The target is an RNA-binding S4 domain-containing protein from Alphaproteobacteria.

Target sequence: MTPNPAEDRAERLDKWLWQARFFKSRSIAAKAIQERRVRVNQAVVTKTHHKVRRGDVLTFAQGANVRVIEVQDCATTRGPAVVARLLYTDLLADGPKPKERAAAGEAWAAV

Starting binder: QKYYYSRKEYRELQKEAQKLIKLIIKEKKKAGSKGDDKKIEALWDELFEAADKAYKASRELYKQQ

Here is the predicted structure of the unmutated complex.
């Protein structure tokens, strides 16, 4: 394995989903992949060891919601939630919660 | 630019996703036969096609701004 690919880091799909905190355990992530519940770049992937890297677009269900996210980085460990959010960009506008939106009058989100 | 996808379209997508996920859960609880697996897969495919359409629409809306 090449030790210096910071710009081109890759990780197993099951591990990445767990590191990004979309699933509680790697086992649960692997099962979702095997059950055809995850797409990478619009193609169903069933191999849990499928490598993902920066720029890949993942589509999957999380609880009752669907997520479309772009991989930004891979981690070596599963960090806290604030770090996990740095691993991806949410490509769908999931917006602020309605209460937060209404209260702010969309000041920070508008214009 | 704040949100590429209108808040209404996002909510509609998630409502559709919730409906499909409820149907999937219901099918899983019924019997677990091989026939149910094919129906479950079709429901997932429908969900992902809807998400893909939403993503593409979001990208186009962003470009027009």
């Amino acid at each position: 394995m090449t030790p210096n690919p910071a710009e081109d880091r890759a990780e197993r799909l099951d591990k990445w989903l767990w590191q990004a905190r979309f699933f509680k355990s790697r086992s649960i992530a692997a099962k979702a992949i095997q059950e055809r519940r995850v797409r990478v770049n619009q193609a169903v992937v069933t191999k849990t060891h499928h490598k993902v890297r920066r720029g890949d677009v993942l589509t999957f269900a999380q609880g009752a919601n669907v997520r479309v996210i772009e991989v930004q980085d891979c981690a070596t460990t599963r960090g806290p939630a604030v770090v996990a959010r740095l691993l991806y960009t949410d490509l769908l506008a999931d917006g602020p919660k309605p209460k937060e939106r209404a209260a702010a009058g969309e000041a920070w989100a508008a214009v | 630019q704040k949100y590429y996808y209108s808040r209404k379209e996002y909510r509609e997508l998630q409502k559709e996703a919730q409906k499909l996920i409820k149907l999937i859960i219901k099918e899983k609880k019924k019997a677990g036969s091989k026939g149910d697996d094919k129906k479950i897969e079709a429901l997932w495919d429908e969900l992902f096609e809807a998400a893909d359409k939403a993503y593409k629409a979001s990208r186009e809306l962003y470009k027009q701004q």

All structures here are predicted, and each effect reflects a computed assessment of the interface, not a measurement.

## Variant 1: W44Y

W44Y makes the binder far less likely to bind, by the model. In the starting design, W44 on helix 2 lies against target R37 and A61; with tyrosine, no reliable complex emerges. The smaller, more polar ring probably cannot cover the same surface as the indole. The starting sequence remains the working design.

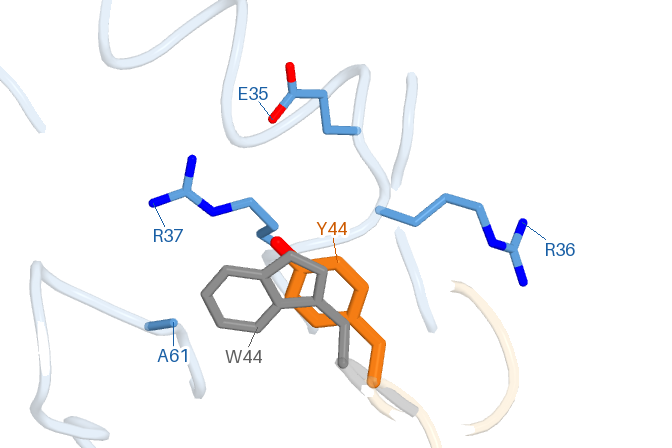
W44Y near target R37 and A61, with the old side chain in gray, the new one in orange and target residues in blue. Here and below, any dashes link polar atoms that lie close in one sampled model; some don't hold up in repeat predictions, and the text doesn't count them.

## Variant 2: Q14R + I21V + L47M

With Q14R + I21V + L47M, the modelled interaction gets stronger. On helix 1, binder Q14 gives up target N65 and a hydrogen bond to the V66 backbone, and its arginine replacement rests on target L92 and bonds to that backbone instead. Binder I21 touches only target A64, whereas valine also meets A61 and V66. On helix 2, methionine settles against target V66, which leucine only grazes.

The pose shifts too: binder Y10 gains a hydrogen bond to the target L92 backbone, I25 reaches target A64, and L13 leaves target V66. Better nonpolar packing may contribute, but no single mutation can take the credit. All three enter the working design.

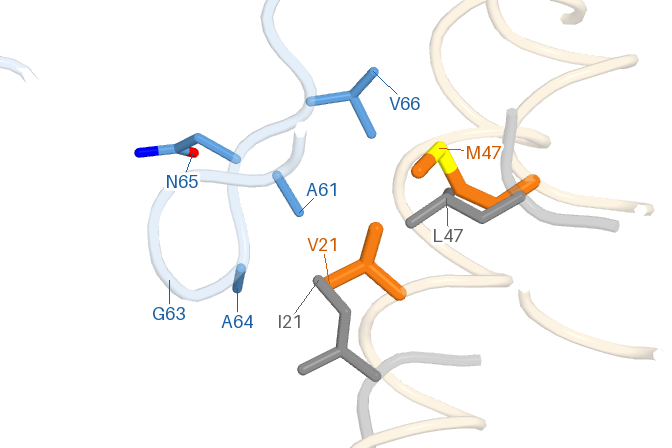
I21V and L47M beside target A61, A64 and V66.

## Variant 3: Y55I

The calculation disfavors Y55I. Binder Y55, on helix 2, spans target V57, V68 and L91, while isoleucine keeps only V68. The hydrogen bond from binder D52 to target Q42 also disappears. A short, branched side chain seems unable to bridge this broad hydrophobic patch, so Y55 stays.

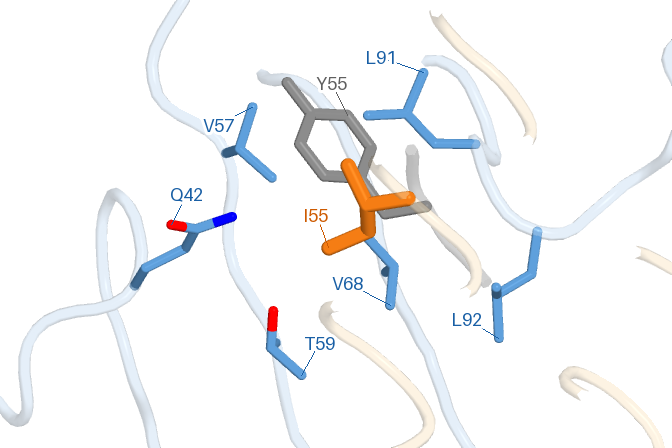
Y55I with target V57, V68 and L91.

## Variant 4: M47S

M47S is predicted to be severely damaging. The methionine on binder helix 2 packs against target V66, and with serine the model cannot place the binder with confidence. Both leucine and methionine support a complex, which suggests that the position needs hydrophobic bulk. The working design keeps M47.

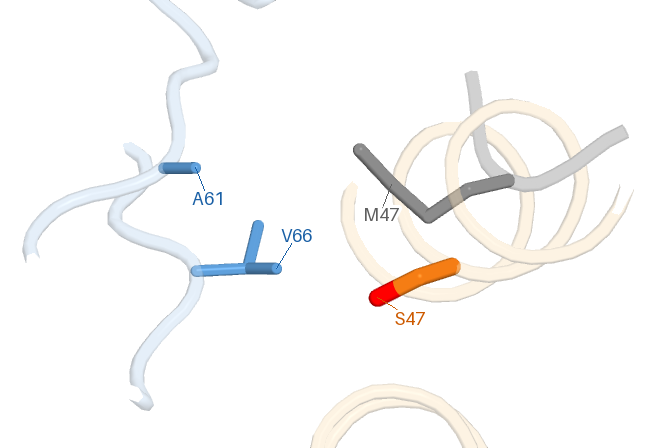
M47S facing target A61 and V66.

## Variant 5: Q18N

Q18N makes the design more likely to bind, by the model. Glutamine on binder helix 1 simply leans on target V66, but asparagine forms a hydrogen bond to its backbone, and binder K22 now touches target A64. Being one carbon shorter probably puts the amide at a suitable distance from the target strand. N18 is carried forward.

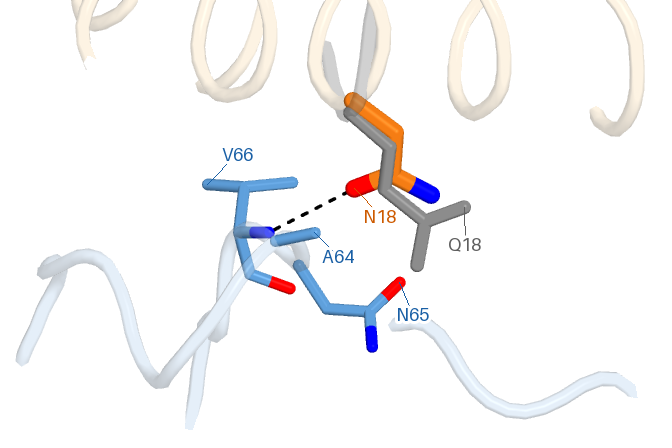
Q18N alongside target A64, N65 and V66.

## Variant 6: S58Q

S58Q is favored by the calculation. Serine on binder helix 2 bonds to the backbone of target L91, while the longer glutamine reaches that of A93. Binder R11 also comes to lie against target D94, and binder Y62 against target K97. The gain may come from engaging more of this target loop. Q58 joins the working design.

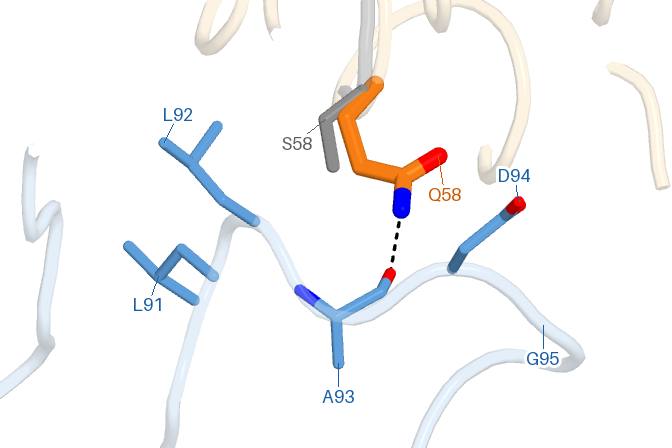
S58Q next to the target segment from L91 to G95.

## Variant 7: N18S + F48T + Y62L

Binding becomes much less likely, by the model, with N18S + F48T + Y62L. In the working design, N18 bonds to the target V66 backbone, F48 covers target R37, R39 and T59, and Y62 bonds to the target G95 backbone while lying along P96, K97 and P98. The variant has no dependable pose. Shrinking side chains at separate parts of the interface plausibly removes too much, though the blame cannot be divided. None of the mutations is kept.

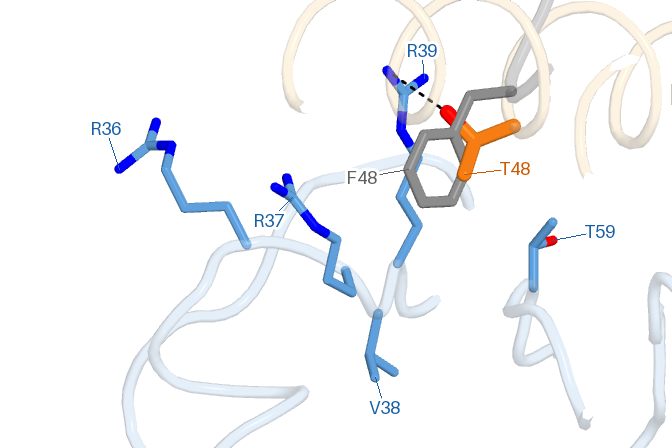
F48T opposite target R37, R39 and T59.

## Variant 8: A17I

The calculation strongly disfavors A17I. The methyl group of binder A17, on helix 1, sits directly against target V66, and isoleucine leaves the model without a credible complex. There is probably no room for a bulky, branched side chain where the helix passes so close. A17 is retained.

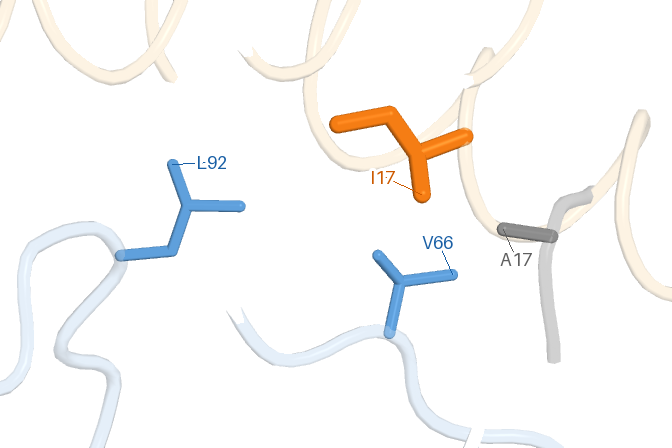
A17I with target V66 and L92.

## Variant 9: A54V

The modelled interaction gets much weaker with A54V. Alanine on binder helix 2 hardly reaches target L92, and valine does pack against it. However, binder R7 and R11 lose their salt bridges to target D94. The added bulk may displace the target loop, trading charge pairing for a small hydrophobic contact. The working design keeps A54.

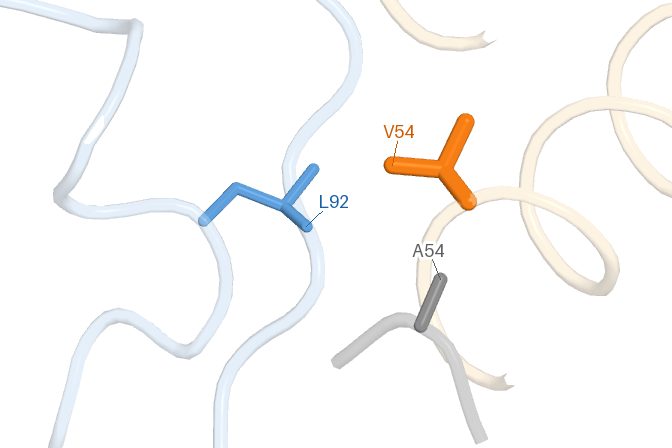
A54V beside target L92.

## Variant 10: N18R

N18R is predicted to be highly damaging. The hydrogen bond from binder N18 to the target V66 backbone is gone, and arginine only brushes target A64 and V66. Binder R7 and R11 again lose their salt bridges to target D94. As with glutamine, the side chain seems too long for the bond that asparagine makes, so N18 stays.

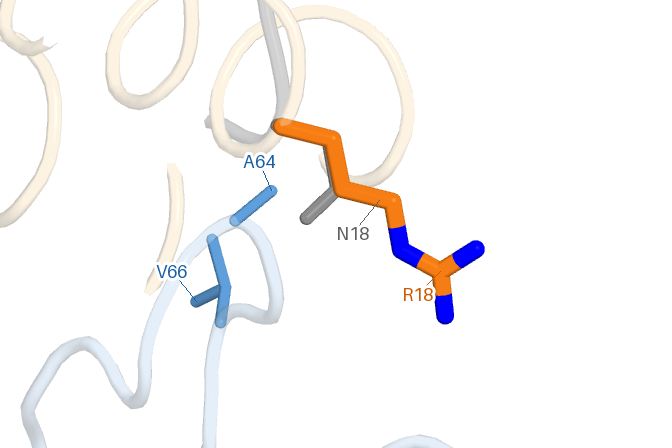
N18R near target A64 and V66, with the old binder superimposed on the new pose.

## Variant 11: V21M + F48Y + E49D

V21M + F48Y + E49D is heavily disfavored by the calculation. Methionine at binder position 21 meets the same target A61, A64 and V66 as valine. Tyrosine at 48 keeps the phenylalanine's contacts and adds a hydrogen bond to the target R37 backbone, while neither acid at 49 touches the target consistently.

Farther away, binder R7 loses its salt bridge to target D94, and binder Q58 its bond to the target A93 backbone. The local contacts do not explain so large a drop, and the working design is unchanged.

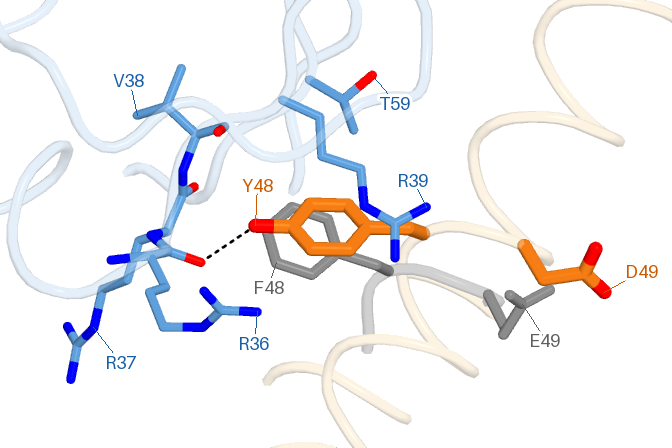
F48Y and E49D with target R37, R39 and T59.

## Variant 12: Y10I

Y10I is predicted to be tolerated, with no clear gain or loss. Binder Y10, on helix 1, bonds to the target L92 backbone and packs against L92 and D94; isoleucine makes only glancing contact with L92. The tyrosine's hydrogen bond therefore appears to bring little net benefit. With nothing gained, the working design keeps Y10.

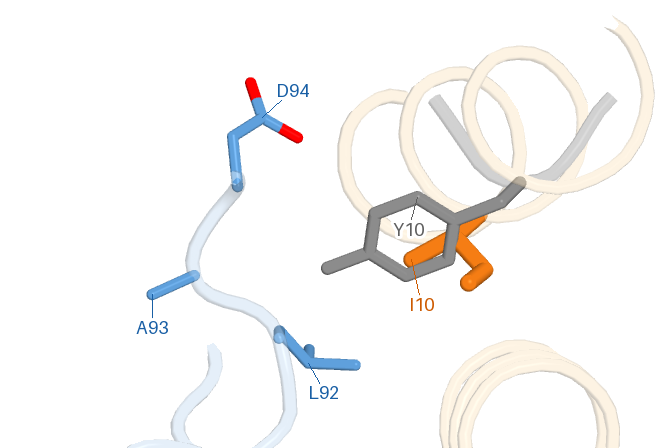
Y10I by target L92, A93 and D94.

## Variant 13: V21N

V21N greatly weakens the modelled interaction. Binder V21 nestles among target A61, A64 and V66. Asparagine keeps V66 and bonds to the backbone of target G63 and A64, but gives up packing against the alanines. The new hydrogen bonds apparently do not repay the cost of putting a polar amide in a nonpolar site. V21 remains.

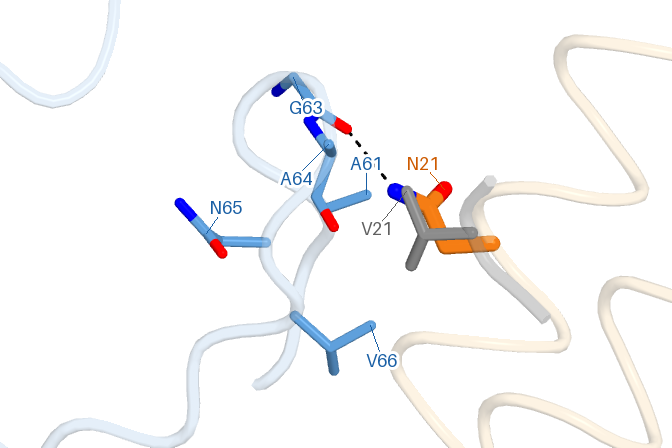
V21N among target A61, G63, A64 and V66.

## Variant 14: D52V

With D52V, the design is about as likely to bind as before, by the model. Aspartate on binder helix 2 hydrogen bonds to target Q42, and valine packs against the same residue. Either kind of contact seems to serve here. The mutation is not adopted.

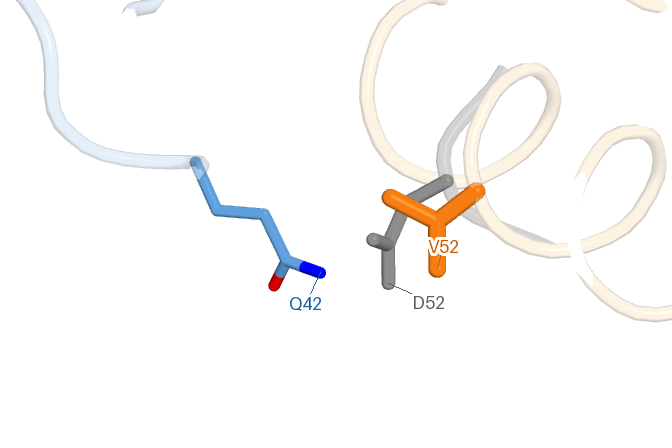
D52V facing target Q42.

## Variant 15: Y62L

On its own, Y62L is predicted to be damaging. Near the end of binder helix 2, Y62 bonds to the target G95 backbone and lies along P96, K97 and P98, whereas leucine makes no lasting target contact. Aromatic rings pack well against proline, which may be why tyrosine suits this loop. The loss is milder than in variant 7, suggesting that N18S, F48T or both add harm there. Y62 is kept.

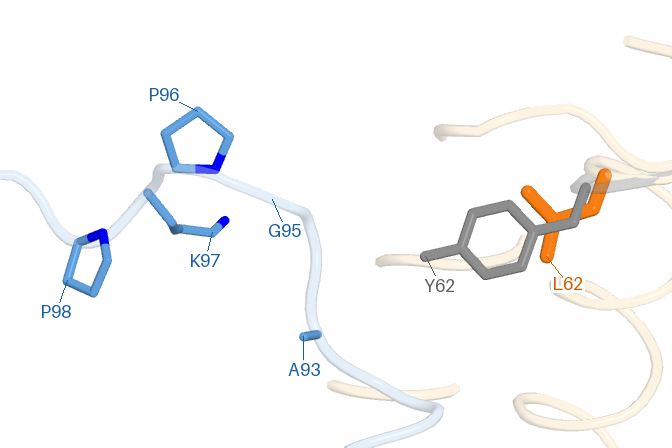
Y62L along target G95, P96, K97 and P98.

## Variant 16: Y10F

Y10F is predicted to be advantageous. Phenylalanine on binder helix 1 still packs against target L92 but drops the backbone hydrogen bond and the contact with D94. Binder R14 also loses its salt bridge to target D94. In exchange, binder Q58 adds a bond to the target L91 backbone, and binder Q65 engages target P96 and the K97 backbone.

Together with Y10I, this suggests that the hydroxyl is dispensable, while the ring provides packing that isoleucine lacks. F10 enters the working design.

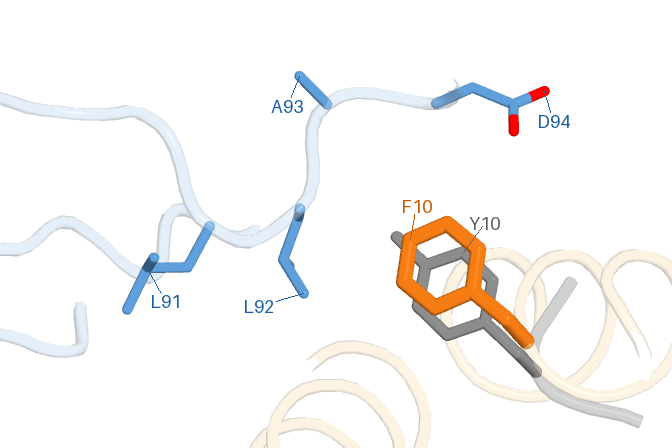
Y10F with target L91, L92, A93 and D94.

## Variant 17: R7M

R7M lowers the likelihood of binding, by the model. Binder R7, early in helix 1, forms a salt bridge with target D94 and bonds to the G95 backbone. Methionine can do neither and touches target K99 instead. Binder R11, Q58 and Y62 also lose contacts along this loop, so the arginine probably helps hold it in place. R7 stays.

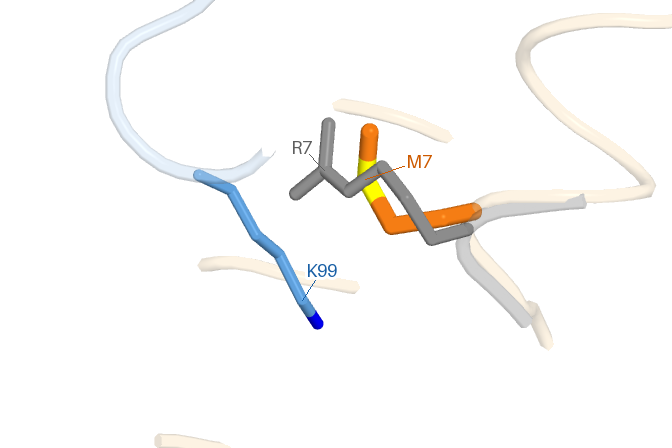
R7M near target K99, with the old binder overlaid on the new pose.

## Variant 18: E41S + F48Y + E49M

The modelled interaction gets weaker with E41S + F48Y + E49M, all on binder helix 2. Serine loses the salt bridge from binder E41 to target R37. Tyrosine at 48 bonds to the target R37 backbone and keeps R39 and T59, but no longer packs against R37. Position 49 still has no persistent target contact. A looser hold on R37 is a plausible cause, although no mutation is isolated. None is carried forward.

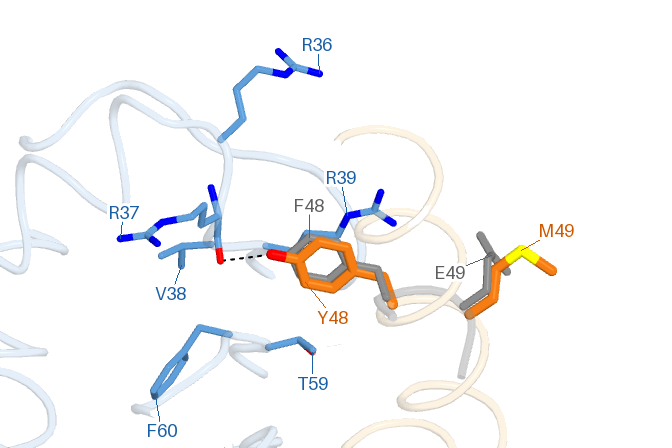
F48Y and E49M with target R37, R39 and T59.

## The final design

The best design is variant 16, carrying Y10F + Q14R + Q18N + I21V + L47M + S58Q. By the model, it is far more likely to bind than the starting design, and its interface is predicted with confidence.

Final binder: QKYYYSRKEFRELRKEANKLVKLIIKEKKKAGSKGDDKKIEALWDEMFEAADKAYKAQRELYKQQ

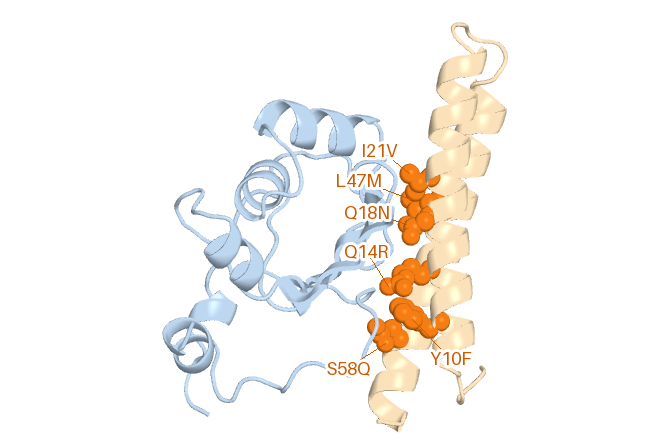
The final complex, with the target in pale blue, the binder in pale orange and side chains that differ from the start as orange spheres.

## What this target wants

Around target A61, A64 and V66, the predictions favor closely fitted nonpolar side chains: a small A17, a compact V21 and a larger M47, with the short amide of N18 bonding to the V66 backbone. Aromatic binder residues cover the neighboring surfaces, W44 and F48 at target R37 and Y55 across target V57, V68 and L91.

Along the target loop from L91 to K97, the predictions favor F10 against L92, arginines at binder positions 7 and 11 pairing with D94, and Y62 beside P96. Binder R14 and Q58 supply hydrogen bonds to that loop's backbone. Position 52 accepts either aspartate or valine.

The calculation argues against extra bulk at binder positions 17 and 54, long side chains at 18, polar ones at 21 and 47, smaller ones at 44, 55 and 62, and loss of the charge at 7. Tyrosine at 48 appears only in disfavored combinations, so its own effect is unresolved. A new contact is not enough by itself: it is predicted to help only when the surrounding fit survives.